Biochemist: The target is a DUF3168 domain-containing protein, and the binder is an antibody Fv.

Target sequence: MVEKTIKDYLQTSLGIPVRLEEEDNLGNEYVLIEKTGSGAEDHIKRATLAIQSYSMSLYGAAELNERVKEAMEKCIELDDICRCDLNSDYNYTDTSRKKYRYQAVFDIVHY

Starting binder, numbered sequentially along the heavy (H:) and light (L:) chains: VH: QVQLQQSGAELVKPGASVKLSCKASGYTFTLAAIYWVKQRPGQGLEWIGEIVPYNDRTNFNEKFKSKATLTVDKSSSTAYMQLSSLTSEDSAVYYCTRGYNLAYWGQGTLVTVSA VL: DIQMTQSPASLSVSVGETVTITCRASENINDDLAWYQQKQGKSPQLLVYAADTLADGVPSRFSGSGSGTQYSLKINSLQSEDFGSYYCQHYYLPPFTFGGGTKLEIK

Predicted starting complex, target first:
Amino acid sequence: MVEKTIKDYLQTSLGIPVRLEEEDNLGNEYVLIEKTGSGAEDHIKRATLAIQSYSMSLYGAAELNERVKEAMEKCIELDDICRCDLNSDYNYTDTSRKKYRYQAVFDIVHY
Amino acid sequence: QVQLQQSGAELVKPGASVKLSCKASGYTFTLAAIYWVKQRPGQGLEWIGEIVPYNDRTNFNEKFKSKATLTVDKSSSTAYMQLSSLTSEDSAVYYCTRGYNLAYWGQGTLVTVSA
Amino acid sequence: DIQMTQSPASLSVSVGETVTITCRASENINDDLAWYQQKQGKSPQLLVYAADTLADGVPSRFSGSGSGTQYSLKINSLQSEDFGSYYCQHYYLPPFTFGGGTKLEIK
């Protein structure tokens, strides 16, 4: 699963918790990854990943989002990743839990 | 080809410090954290800590937080671990390993602390 | 910190037998679990990651399973080259601790 590959990569590239779903005890700074779409043709797979950066402040979330984008520019160095394009990113503060959050959406082509 | 090449064996006196090196090649050094692992003779593996070359962030096993100092030199793609105030309990093989993908380990550096 | 309890500490078995080694995590680690084999005098070698995914080049007689806090490594039809030490490690939340190890010896 490409989202597990990206999770493992980002966790070690950023040195903070990265998860595929919300969990307790993640601390003040963490990243969530949601696969929002996928497809395949001729053994080439496509995925859309929403990568959410959480922090104690809006500035902290925006800064973490920039680091996520920098790390994702290099994910084509990973085995099986052919292409990784930033689709969009934006302030996505979680008002229901009062958590500052940025979201970056990536389109990934992989094997 | 990913490789982690560690420095040679060290023989040191109690109370001294030693600095071990781990040179990475075959990948972009800032892609992943470097982990350090201790193994005393005939004993299991202990995770010491990690350093993230991108921003020098560290995380430690609390047991080693006052014993080990982790640094990187991005220009030479080399991670370092300094062990301070050495005692016989610090005599061990020390490995570096890459935090992604977990398959890549250095060959280990033997540290012997002897009076 | 998440504690990894690995059992048994040692096993004495014959070639051709099936072996199961277990690791229990003190809290849920969401399948962020690796298994390593270590031969005397050598670096650890990755066998399994993500609880159940074989690393490249690892024989199919090895398999990982489990979820949550309970994980197992199984070796079917043990070969002479499989003797050595085995360790689990979680990589869920630092510190990324190892299990205490299992020494697999010839009976």

Structural biologist: Every structure and outcome here is a computed prediction, with no lab measurement behind it.

Biochemist: Does H:Y100->R weaken the interaction with the target?

Structural biologist: Yes, the predicted interaction is far weaker. In CDR-H3, H:Y100 lies against the target's D8, Y9, T12 and L78. With arginine there, the complex cannot be modelled reliably. I infer that this partly hydrophobic patch suits a ring better than a flexible, charged chain, despite the nearby aspartate.

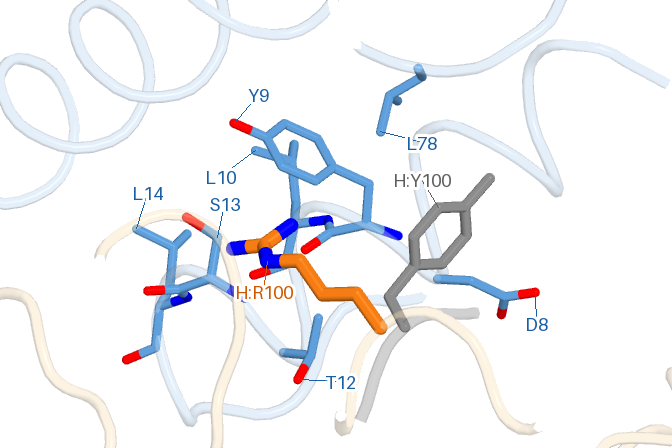
H:Y100->R overlaid on the earlier pose, with the old side chain gray, the new one orange and target residues, including D8, Y9, T12 and L78, blue. These views use one predicted model apiece and draw its polar contacts as dashes; only those that persist from model to model count as bonds in the text.

Biochemist: What would you anticipate from H:T28->N/H:V52->L/L:Y92->H?

Structural biologist: A steep decline in predicted binding. Originally, H:T28 hydrogen-bonds to the target's E77, H:V52 rests on L14, and L:Y92 packs against and hydrogen-bonds to both R19 and E23. The variant has no dependable pose, so I cannot tell which substitution does the damage.

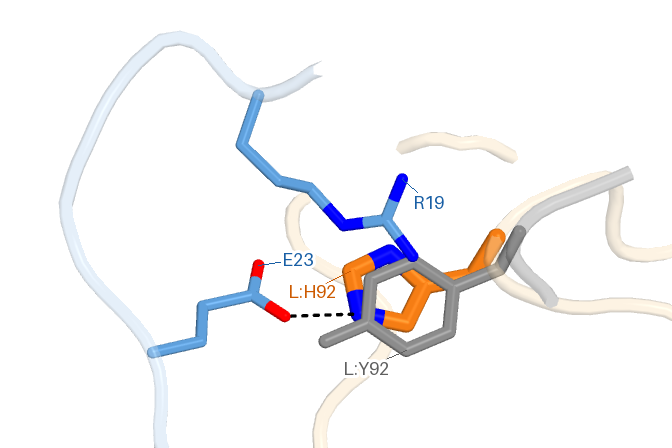
L:Y92->H with the target's R19 and E23.

Biochemist: Does H:L31->V/H:Y100->F/L:Y91->I bind more tightly than the incumbent?

Structural biologist: No, binding is predicted to be much weaker. H:L31 normally contacts the target's Y9 and E77, while the L:Y91 backbone hydrogen-bonds to Q11. The variant shortens the first side chain, removes the second's ring and drops the H:Y100 hydroxyl. Its placement is too uncertain to separate those effects.

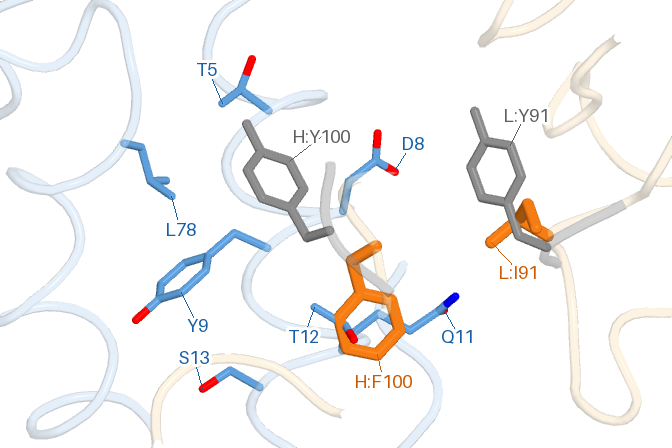
H:Y100->F/L:Y91->I overlaid on the earlier pose, near target residues including D8, Y9, Q11 and T12.

Biochemist: Does H:Y100->K weaken the interaction?

Structural biologist: Yes, severely, in the prediction. As with arginine, no trustworthy pose emerges. Both single substitutions suggest that a positive charge cannot replace the ring's packing against the target's Y9, T12 and L78.

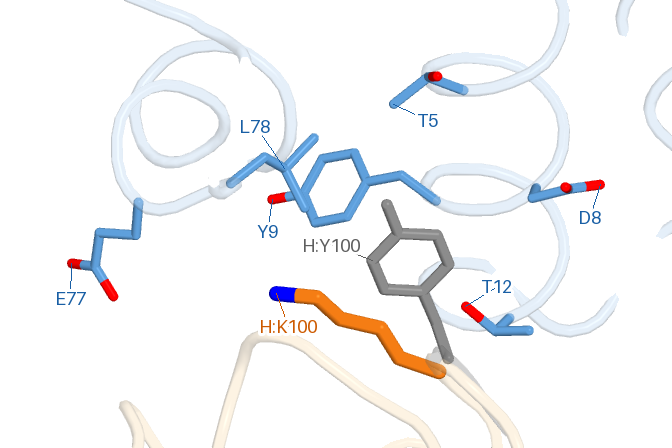
H:Y100->K with target residues including D8, Y9, T12 and L78.

Biochemist: What do you expect from H:T28->M/H:R57->F/L:F96->Y?

Structural biologist: A large drop in modelled binding. H:M28 exchanges the hydrogen bond to the target's E77 for packing on K74, which H:L31 now contacts too. H:F57 still rests on G15, but lacks arginine's hydrogen bond to that backbone and its salt bridge with E29. L:Y96 only grazes Q11. The lost polar pairings plausibly outweigh the added packing, though no substitution is isolated.

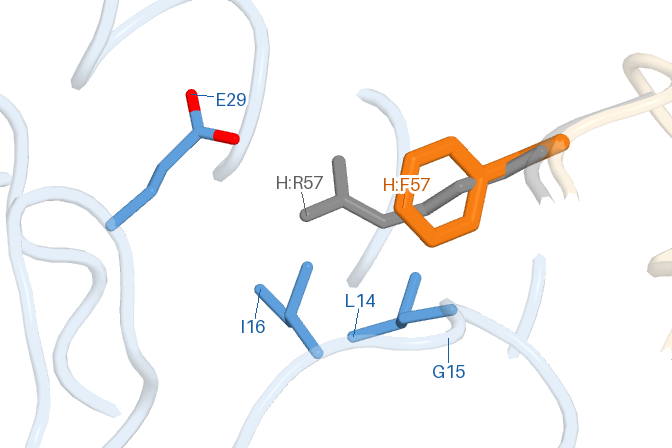
H:R57->F with the target's L14, G15, I16 and E29.

Biochemist: Is H:A32->L/H:G99->S/L:Y91->H a tighter binder than the incumbent?

Structural biologist: No, its predicted binding is weaker. H:L32 packs against the target's Y9 and T12, where alanine made little contact, and H:L31 gains K74. H:S99 skims T12 as glycine did, and L:H91 keeps the backbone hydrogen bond to Q11. These contacts do not explain the decline.

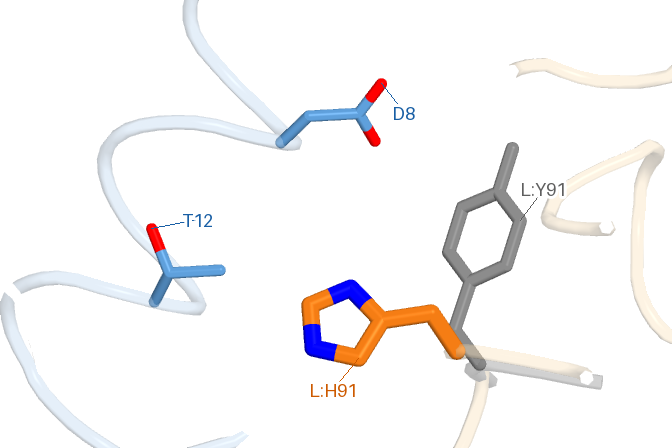
L:Y91->H with the target's D8 and T12.

Biochemist: Does H:L31->M/H:A32->F/H:V52->I weaken the interaction?

Structural biologist: No, the predicted interaction tightens, and this becomes the incumbent. H:M31 keeps leucine's contacts with the target's Y9, S13 and E77 and adds K74. H:F32 reaches Y9, T12 and L78, and H:I52 covers G15 as well as L14. H:A33 also settles against T12, although H:R57 now lies near the like-charged R67. Fuller nonpolar packing probably helps, but the credit belongs to the three together.

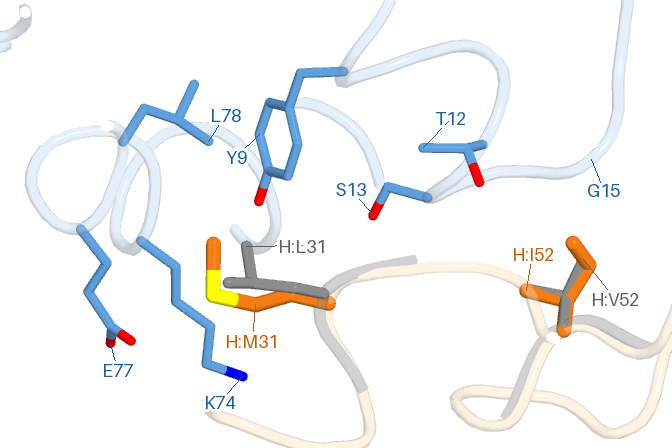
H:L31->M/H:V52->I with target residues including Y9, S13, G15, K74 and E77.

Biochemist: What would H:T28->D/H:M31->F/H:Y100->V do to binding?

Structural biologist: The prediction is a sharp decline. H:D28 forms a salt bridge with the target's K74, but puts a negative charge beside E77. H:F31 leaves Y9 and E77 for E70, A71 and K74, while H:V100 still contacts the tyrosine's patch. Elsewhere, H:A33 loses its backbone-to-backbone hydrogen bond with T12, H:F32 loses T12 and H:I52 loses L14. The combination seems to unseat the heavy chain from this helix.

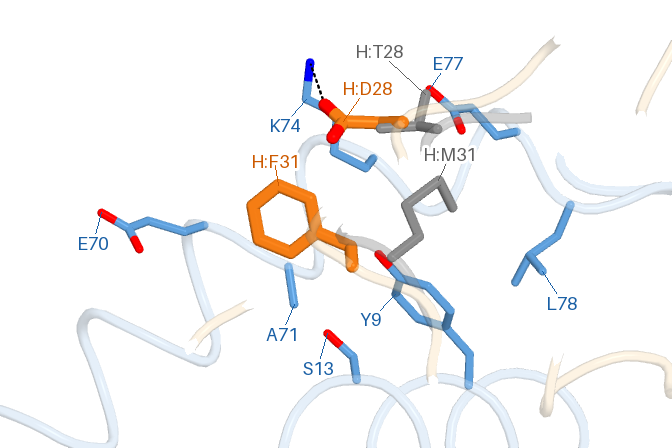
H:M31->F/H:T28->D with target residues including Y9, E70, A71, K74 and E77.

Biochemist: Does L:T53->S bind more tightly than the incumbent?

Structural biologist: No, predicted binding is essentially unchanged. Neither residue at this CDR-L2 position makes lasting contact with the target, so removing a methyl group presumably matters little. The incumbent keeps threonine.

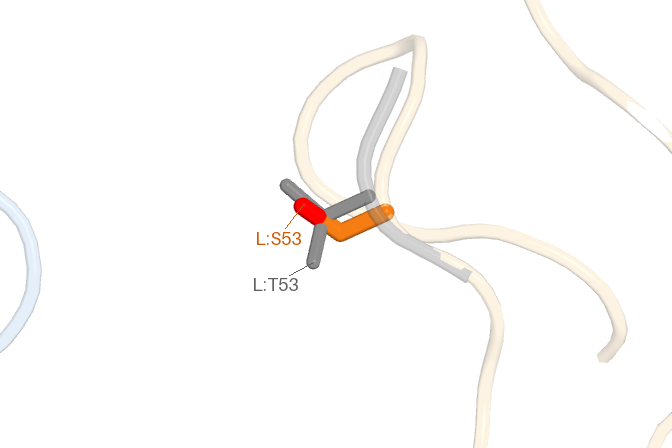
L:T53->S, with no target residue close enough to draw.

Biochemist: Does H:R57->W/L:D32->E/L:Y92->Q weaken the interaction?

Structural biologist: Yes, it is predicted to weaken greatly. In the incumbent, H:R57 forms a salt bridge with the target's E29, L:D32 forms one with K7, and L:Y92 engages R19 and E23. Tryptophan cannot make the first, glutamate lengthens the second's side chain, and glutamine removes the ring. Any could matter, and there is no reliable pose to distinguish them.

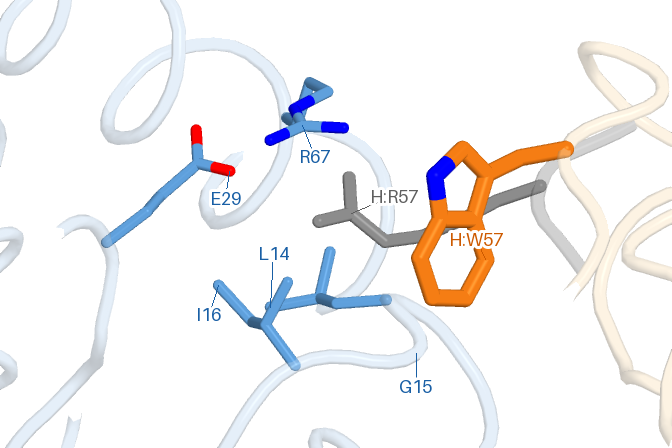
H:R57->W overlaid on the earlier pose, with the target's L14, G15, I16, E29 and R67.

Biochemist: And your expectation for H:G99->D?

Structural biologist: A large loss of predicted binding. Aspartate, like glycine, only brushes the target's T12. Farther away, H:Y54 gains packing on E70, and H:R57 loses it on G15 and I16. These shifts hardly explain so large an effect. Perhaps CDR-H3 needs glycine's small size or backbone freedom, which would also fit the decline of the serine-containing variant.

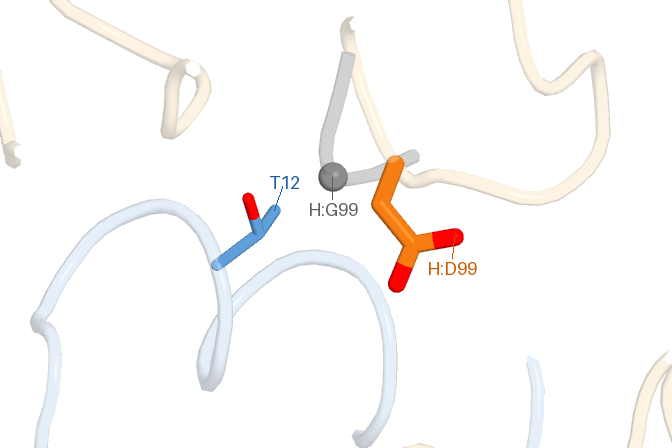
H:G99->D with the target's T12.

Biochemist: Does H:N55->D bind more tightly than the incumbent?

Structural biologist: Yes, it is predicted to bind more tightly, and it becomes the new incumbent. In CDR-H2, asparagine lightly touches the target's R67, yet aspartate makes no persistent contact. Instead, H:Y54 gains packing on E70, the H:T28 backbone hydrogen-bonds to E77, and H:M31 trades E77 for A71, while H:F32 loses T12. A negative charge might ease repulsion between H:R57 and the target's R67, but the contacts do not establish that.

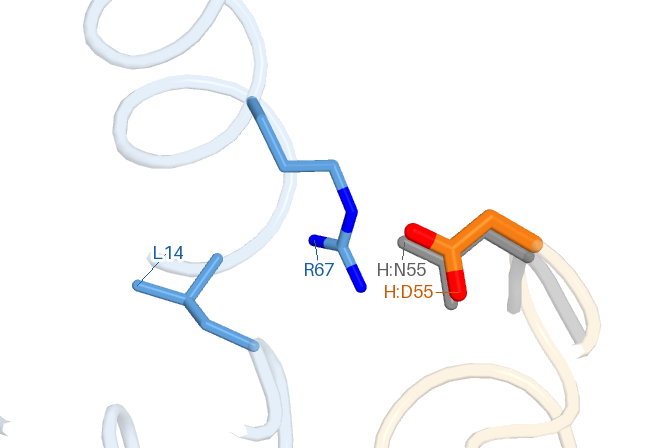
H:N55->D with the target's L14 and R67.

Biochemist: Does H:F32->I weaken the interaction?

Structural biologist: No, the modelled interaction is essentially unaffected. Phenylalanine packs against the target's Y9 and L78, whereas isoleucine only skims Y9 and T12. H:A33 loses a hydrogen bond to T12 and H:R57 loses I16, while H:T28 gains K74. The ring therefore seems dispensable here, though the incumbent retains it.

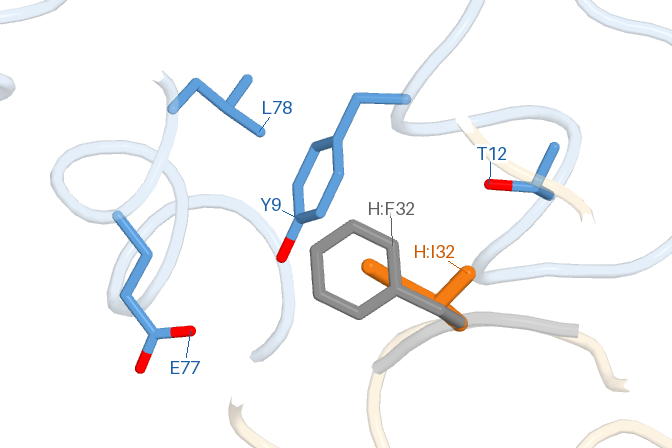
H:F32->I with the target's Y9, T12, E77 and L78.

Biochemist: What outcome would you anticipate for H:I52->L?

Structural biologist: A decline in predicted binding. The side chain moves from the target's L14 and G15 to S13 and L14. H:R57 loses both I16 and its salt bridge with E29, and H:A33 loses packing on T12. Since leucine and isoleucine are the same size, I infer that shape matters: branching next to the backbone, as in valine too, may keep the neighbors seated.

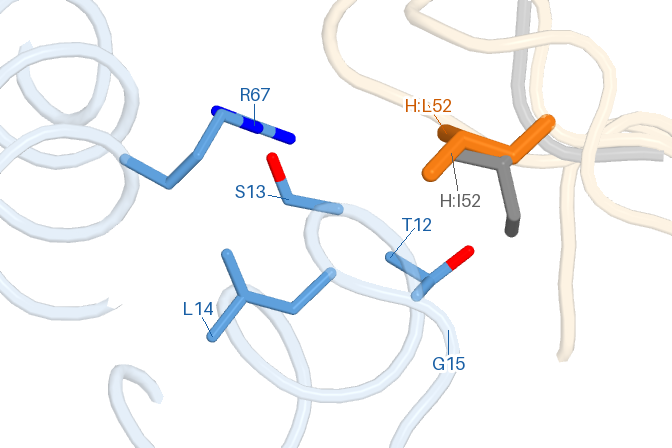
H:I52->L with the target's T12, S13, L14, G15 and R67.

Biochemist: Does H:M31->Y/H:A33->S/L:Y92->H bind more tightly than the incumbent?

Structural biologist: No, weaker binding is predicted. H:Y31 keeps methionine's contacts and adds the target's E70. H:S33 retains the backbone-to-backbone hydrogen bond with T12 but loses a second bond to it. L:H92 holds R19 but gives up both packing and hydrogen bonding with E23. Those losses may outweigh the gain, though the substitutions cannot be judged separately.

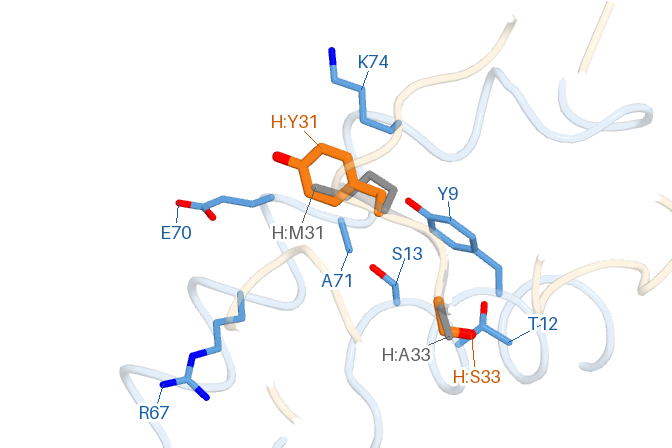
H:M31->Y/H:A33->S with target residues including Y9, T12, E70, A71 and K74.

Biochemist: Which design comes out best overall?

Structural biologist: The one carrying H:L31->M/H:A32->F/H:V52->I/H:N55->D. Its interface is modelled confidently, and its predicted binding is far better than the starting design's.

Its sequences: VH: QVQLQQSGAELVKPGASVKLSCKASGYTFTMFAIYWVKQRPGQGLEWIGEIIPYDDRTNFNEKFKSKATLTVDKSSSTAYMQLSSLTSEDSAVYYCTRGYNLAYWGQGTLVTVSA VL: DIQMTQSPASLSVSVGETVTITCRASENINDDLAWYQQKQGKSPQLLVYAADTLADGVPSRFSGSGSGTQYSLKINSLQSEDFGSYYCQHYYLPPFTFGGGTKLEIK

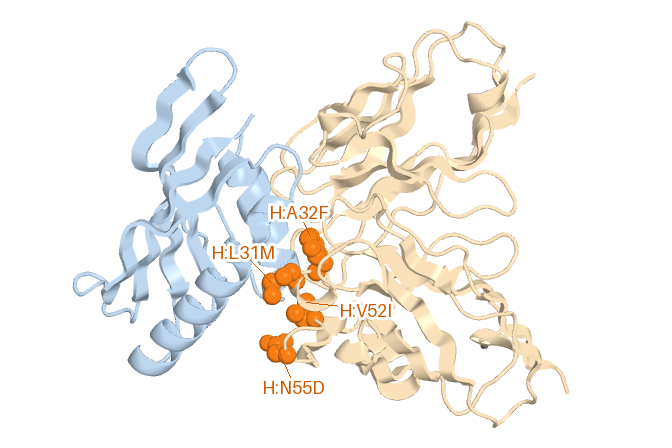
The whole final complex, with the target pale blue, the binder pale orange and side chains that differ from the start as orange spheres.

Biochemist: So what does this target want from a binder?

Structural biologist: The predictions favor close packing along the target helix bearing D8, Y9 and T12, and against nearby L78. That means tyrosine at H:100, glycine at H:99, and alanine at H:33, whose backbone bonds to T12. Methionine at H:31 spans Y9, A71 and K74, H:32 accepts phenylalanine or isoleucine, and H:52 suits a beta-branched side chain over L14 and G15.

Around that core, the favored design pairs H:R57 with the target's E29 and L:D32 with K7. Hydrogen bonds link H:T28 to E77, H:Y54 to E70, L:N30 and L:Y92 to E23, and the L:Y91 backbone to Q11, although none of these positions is varied alone. Aspartate is favored at H:55 despite lacking a steady contact.

The clearest things to avoid are a positive charge at H:100, aspartate at H:99 and leucine at H:52. More tentatively, the predictions discourage trading established hydrogen bonds or salt bridges for extra bulk.